Designing a nanobody against a Pediococcus pentosaceus head-tail connector protein

The site on the head-tail connector protein of Pediococcus pentosaceus poses a problem of mixed chemistry. Its helices and loops place leucines and tyrosines among amides, hydroxyls and charges of both signs. A binder, here a nanobody, must cover the nonpolar surface while compensating the polar groups for the water they lose.

Target sequence: MTNYKLDDAKKEELVEMLRDSLRLPGDIDAKLLNMYVLSSVQYVLNSINDEQTFDAVVASDLFNFVVVDYATLLYSNRGGVNVPITDNIKSALLQLNSYGY

Starting nanobody: QVQLVESGGGSVQAGGSLRLSCAASGSNFSIIFMGWYRQAPGKQRELVAAITDSGVTLYADFVKGRFTISRDNAKNTVYLQMNSLKPEDTAVYYCKALVQLSEVLFILANYWGQGTQVTVSS

Every structure and binding outcome described here is computed rather than measured. Residues are numbered sequentially along each chain, not by an antibody scheme. In the starting model, binder F33, T52 and L58 gather around target L94, while binder I32 and D53 meet target K90. CDR3 reaches target Y43, N46, S47, L74 and N82, and the framework residues Y37 and W112 rest against target N49. Each round makes one or more replacements in the best nanobody so far, called the incumbent.

1. For S54->G, the predicted binding is about unchanged. The serine, in CDR2, only grazes target D87, and glycine makes no lasting contact. The side chain appears to contribute little in this setting, and the starting design remains the incumbent.

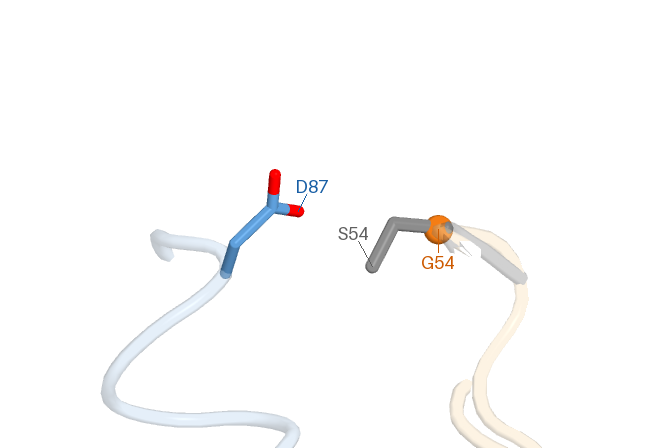
S54->G beside target D87, with the old side chain in gray, the new residue in orange and the target in blue. Throughout, dashed lines are the polar contacts of just the one model drawn; the text goes by what most predictions agree on, which may be fewer bonds.

2. On this prediction, I32->V/D53->L would make binding far weaker. In the incumbent, I32 of CDR1 lies against target I85 and K90, and D53 of CDR2 forms a salt bridge with K90 despite the nearby negative charge of target D87. The variant cannot be placed reliably and is discarded. Losing the salt bridge may outweigh any relief from repulsion, but the shorter valine could also be responsible.

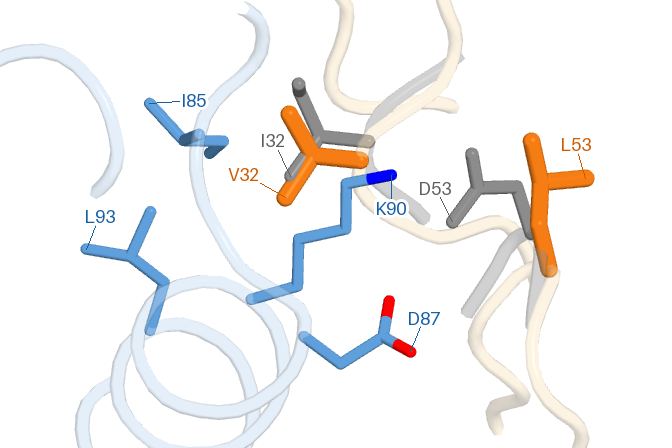
I32->V/D53->L with target I85, D87, K90 and L93.

3. Once I107->L is made, the modelled interaction stays about as strong as before. Neither isomer holds a contact with the target from this CDR3 position. Elsewhere, binder K96 settles against target N49 and binder Q100 loses its hydrogen bond to target Y43. The replacement is not kept.

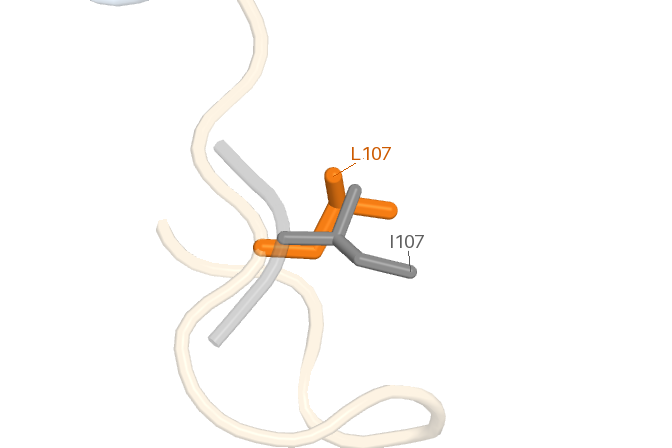
I107->L, with no target residue close enough to draw.

4. For V56->T, the prediction is improved binding. Both residues merely brush target S91 and L94 from CDR2, and the hydrogen bond from binder Q100 to target Y43 is lost, so the contacts do not explain the gain. Threonine keeps valine's branched shape but exchanges a methyl for a hydroxyl, which may suit a partly exposed position. This design becomes the incumbent.

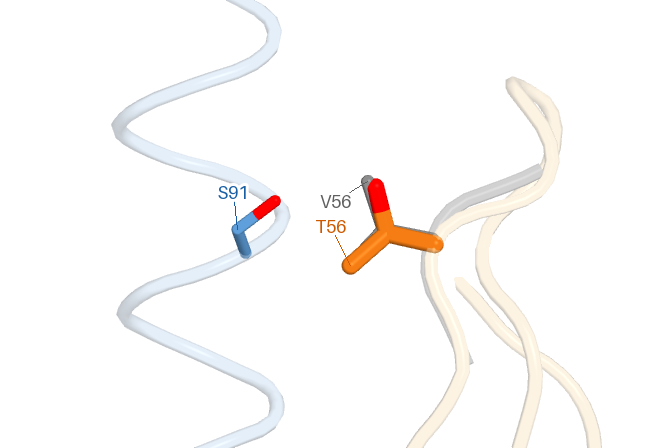
V56->T beside target S91.

5. According to the model, F33->H would make binding stronger. Phenylalanine in CDR1 lies against target L93 and L94, whereas histidine retains only L94. Elsewhere, binder Y37 and K96 gain hydrogen bonds to target N49, and binder R45 gains a salt bridge with target D50. In exchange, binder T52 leaves target L94, binder F106 leaves target L74, and binder N110 loses its hydrogen bond to the backbone of target N46. The smaller, more polar ring may let the nanobody settle toward the loop bearing N49 and D50. H33 is carried forward.

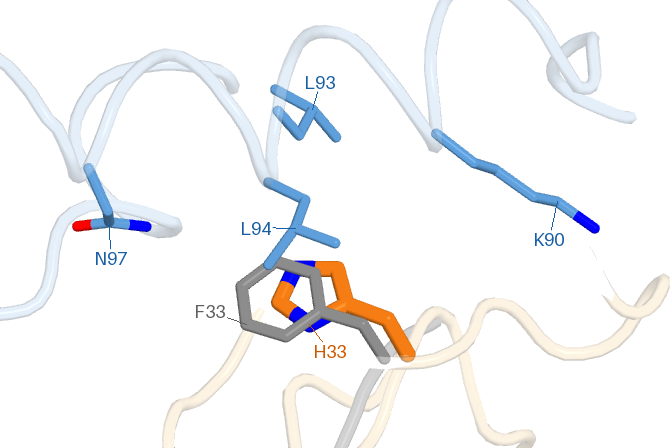
F33->H with target K90, L93, L94 and N97.

6. With F106->G in place, predicted binding is essentially preserved. The CDR3 phenylalanine now rests on target N82, while glycine only skims target Y43 and Y70. That a whole ring can go at so little cost suggests that its contact with N82 is worth little. The incumbent stands.

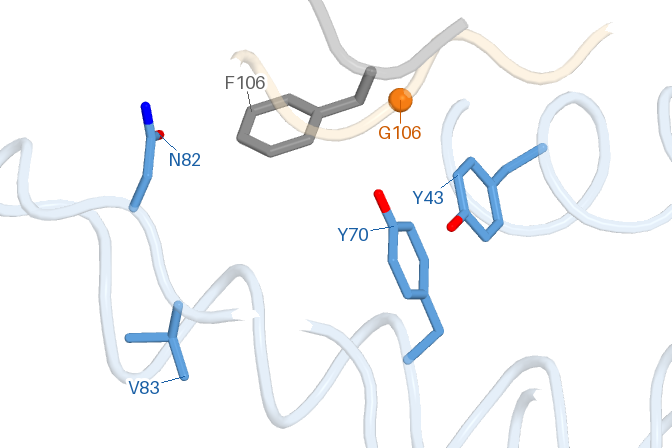
F106->G with target Y43, Y70, N82 and V83.

7. For I107->L, tried on the present incumbent, computed binding is about the same. Leucine lightly touches target Y43 and N46, where isoleucine has no stable contact. Binder F106 moves from target N82 to Y70 and L74, and binder L105 takes its place at N82. This stretch of CDR3 seems able to trade contacts without net benefit, and I107 stays.

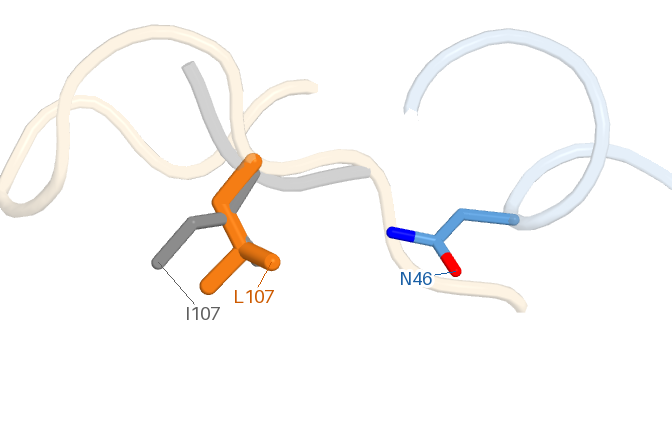
I107->L beside target N46.

8. On this prediction, K96->H/L98->N would make binding weaker. In CDR3, histidine still touches target N49 but lacks lysine's hydrogen bond, and asparagine keeps leucine's contact with target S47 but not with the nonpolar L93. The salt bridge from binder R45 to target D50 also disappears. New packing by binder T52, L108 and N110 evidently fails to compensate. Either replacement could carry the cost, and both are dropped.

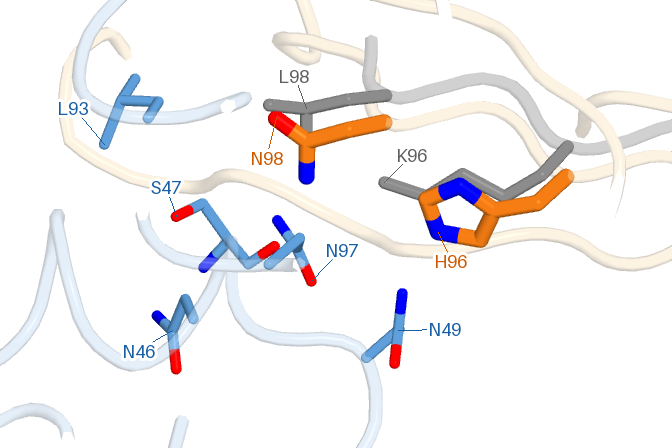
K96->H/L98->N with target N46, S47, N49, L93 and N97.

9. Once L98->V/E103->L is made, the predicted interaction is severely undermined. Binder L98 spans target S47 and L93, whereas E103, further along CDR3, only grazes target N82. Valine may be too short to fill the leucine's place, but the variant has no dependable pose and the loss of glutamate's charge cannot be excluded as a cause. The pair is rejected.

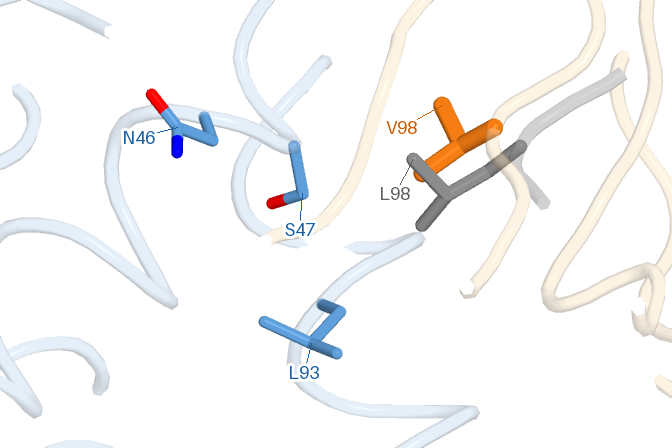
L98->V with target N46, S47 and L93.

10. For N28->I, the prediction is weakened binding. Neither residue makes a persistent contact with the target from this CDR1 position, so the interface offers no explanation. An effect on loop shape is possible, since asparagine adopts backbone conformations that isoleucine tolerates poorly. N28 is retained.

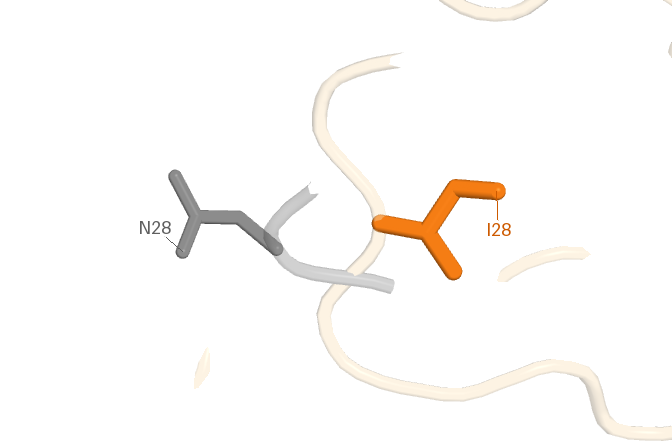
N28->I, with no target residue near enough to show.

11. In the model, K96->T would make binding weaker. The short threonine scarcely reaches target N49, to which lysine donates a hydrogen bond, and binder R45 again loses target D50. Binder Y37 gains a hydrogen bond to the backbone of target N97 and binder N110 meets N49, without making up the loss. Both variants lacking K96 forfeit the same polar links, suggesting that its long reach helps hold the framework against this target loop. The lysine stays.

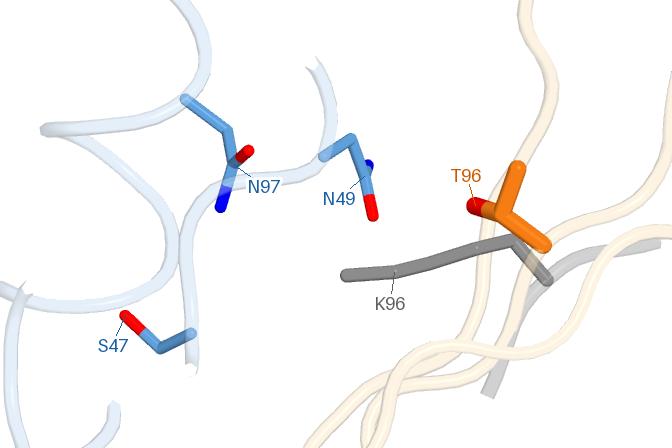
K96->T with target S47, N49 and N97.

12. After T52->S, the computed interaction is greatly weakened. Threonine in CDR2 presses against target K90, and the serine variant yields no trustworthy placement. Because serine keeps the hydroxyl, the missing methyl is the likely cause, whether it supplies packing or restrains the side chain's orientation. The incumbent is unchanged.

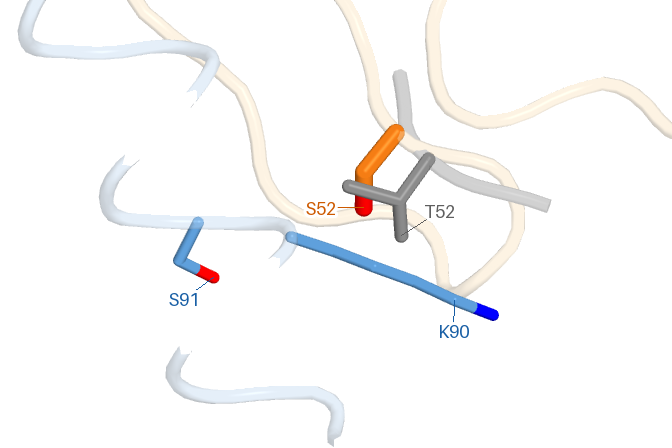
T52->S with target K90 and S91.

13. For S54->G/F106->M, predicted binding is greatly improved. Binder S54 by now forms a hydrogen bond to target D87. Glycine gives this up, but binder T52 and T56 both gain hydrogen bonds to D87, and T52 also packs against target S91. In CDR3, the flexible methionine lies on target Y70, where phenylalanine lay on N82. Glycine may let CDR2 fit more closely around the carboxylate, and methionine may suit the tyrosine ring. Neither can take sole credit, since the neutral result for S54->G in round 1 comes from a different background. Both enter the incumbent.

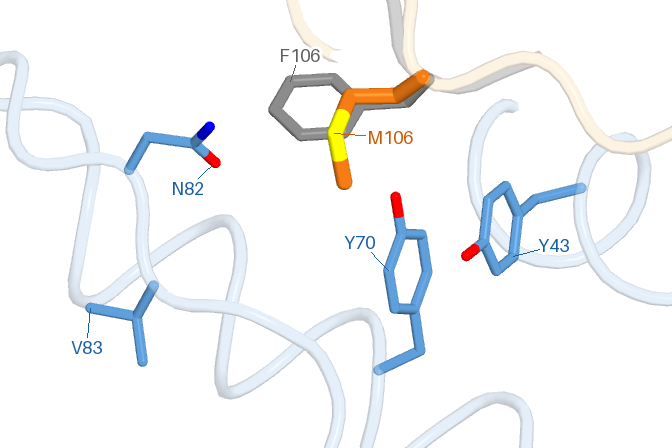
F106->M with target Y43, Y70, N82 and V83.

14. On this prediction, I107->L would make binding no different to speak of. Even beside the new methionine, neither side chain engages the target steadily. The position appears indifferent to the choice between these isomers, and isoleucine remains.

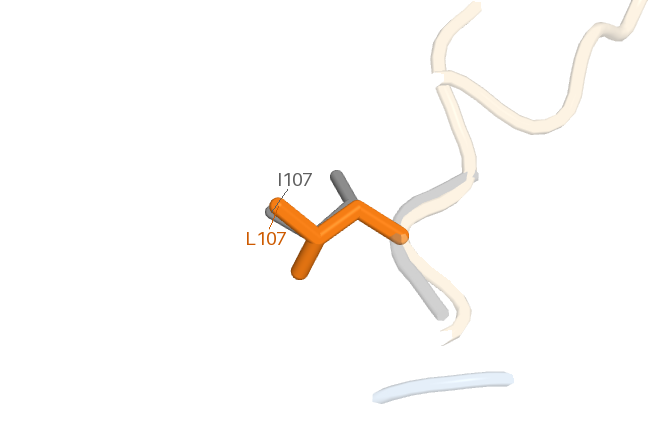
I107->L, with no target residue within drawing range.

15. Once V104->Y is made, the modelled interaction holds at about the incumbent's level. Neither valine nor the much larger tyrosine finds a lasting partner on the target. Added aromatic surface presumably achieves little at a CDR3 position outside the interface, and the replacement is not adopted.

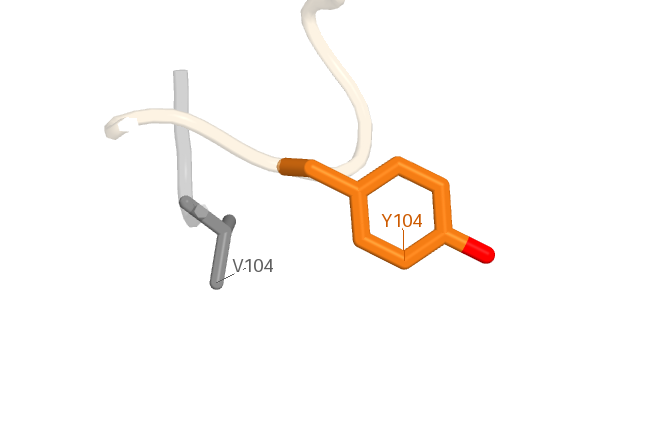
V104->Y, with the old binder laid onto the new pose and no target residue close enough to draw.

16. For T52->S, tried now alongside G54 and M106, the prediction is much weaker binding. Threonine here donates a hydrogen bond to target D87 while fitting against target K90 and S91. Serine could in principle make the same bond, yet the variant again has no reliable pose. The repeated loss argues that the branched shape matters, and T52 is kept.

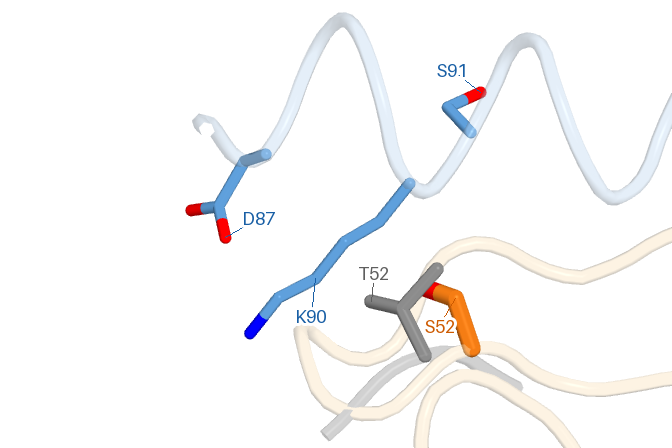
T52->S with target D87, K90 and S91.

17. By this calculation, L108->K would make binding far weaker. The CDR3 leucine lies against the target's Y43, and with lysine no credible complex emerges. A plausible reading is that a charged amine is costly to bury where a compact hydrocarbon fits. Leucine stays.

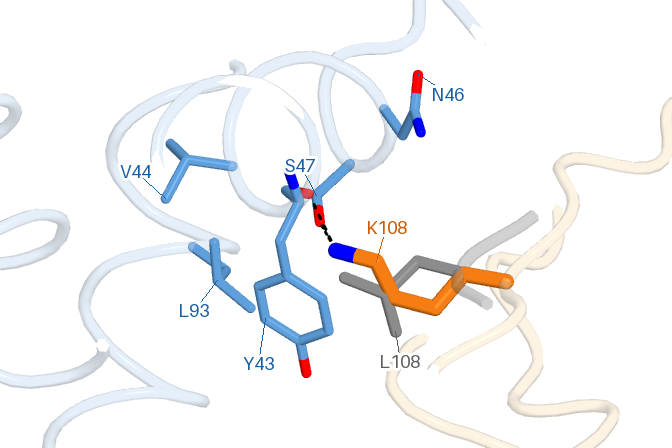
L108->K with target Y43, V44, N46, S47 and L93.

18. Once T56->V restores the starting residue, the predicted interaction is sharply undermined. Valine cannot form threonine's hydrogen bond to target D87 and only brushes target S91. Binder T52 also loses both its bond to D87 and its contact with S91. The loss is larger than the gain in round 4, when T56 had no such bond, which suggests that the two threonines now support each other. The reversion is rejected.

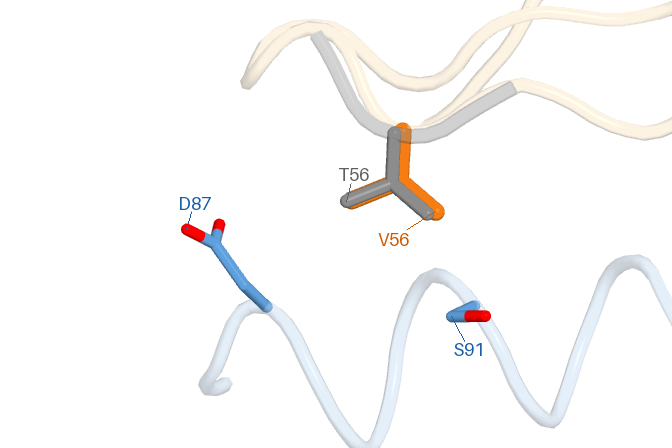
T56->V with target D87 and S91.

The best design overall is that of round 13, which carries F33->H/S54->G/V56->T/F106->M. It is predicted to bind far better than the starting nanobody, and its interface is modelled with confidence.

Final nanobody: QVQLVESGGGSVQAGGSLRLSCAASGSNFSIIHMGWYRQAPGKQRELVAAITDGGTTLYADFVKGRFTISRDNAKNTVYLQMNSLKPEDTAVYYCKALVQLSEVLMILANYWGQGTQVTVSS

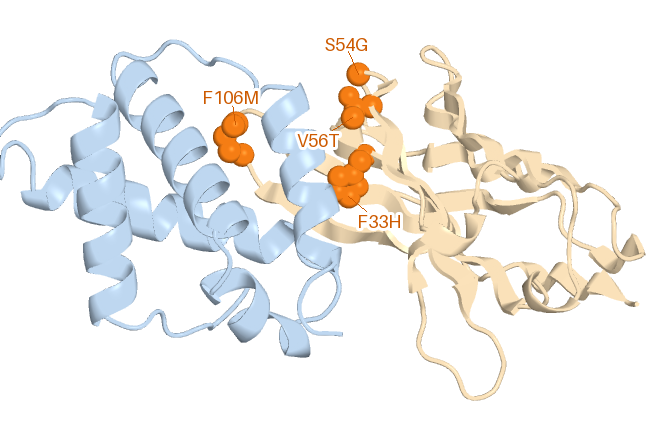
The whole final complex, with the target in pale blue, the binder in pale orange and the side chains that differ from the start as orange spheres.

The predictions favor a binder that meets two polar regions of this target and packs closely on the nonpolar surface around them. At target D87 and K90, they favor threonines at binder positions 52 and 56 as branched hydrogen-bond donors, accompanied by G54, with I32 and the acidic D53 against the lysine. At target N49 and D50, they favor a long donor at binder position 96, supported by framework Y37, R45 and W112. Histidine is preferred to phenylalanine at binder position 33, where it joins A50 and L58 on target L94. Binder L98 and L108 supply nonpolar cover for target L93 and Y43, and binder M106 meets target Y70, although its benefit is seen only together with G54.

The models argue against removing the methyl of binder T52 or the hydroxyl of T56, shortening K96, placing lysine at 108 or placing isoleucine at 28. They also disfavor the paired replacements that disturb binder I32 and D53 or remove L98. The replacements tried at binder positions 104 and 107, which lie largely clear of the target, offer no predicted gain.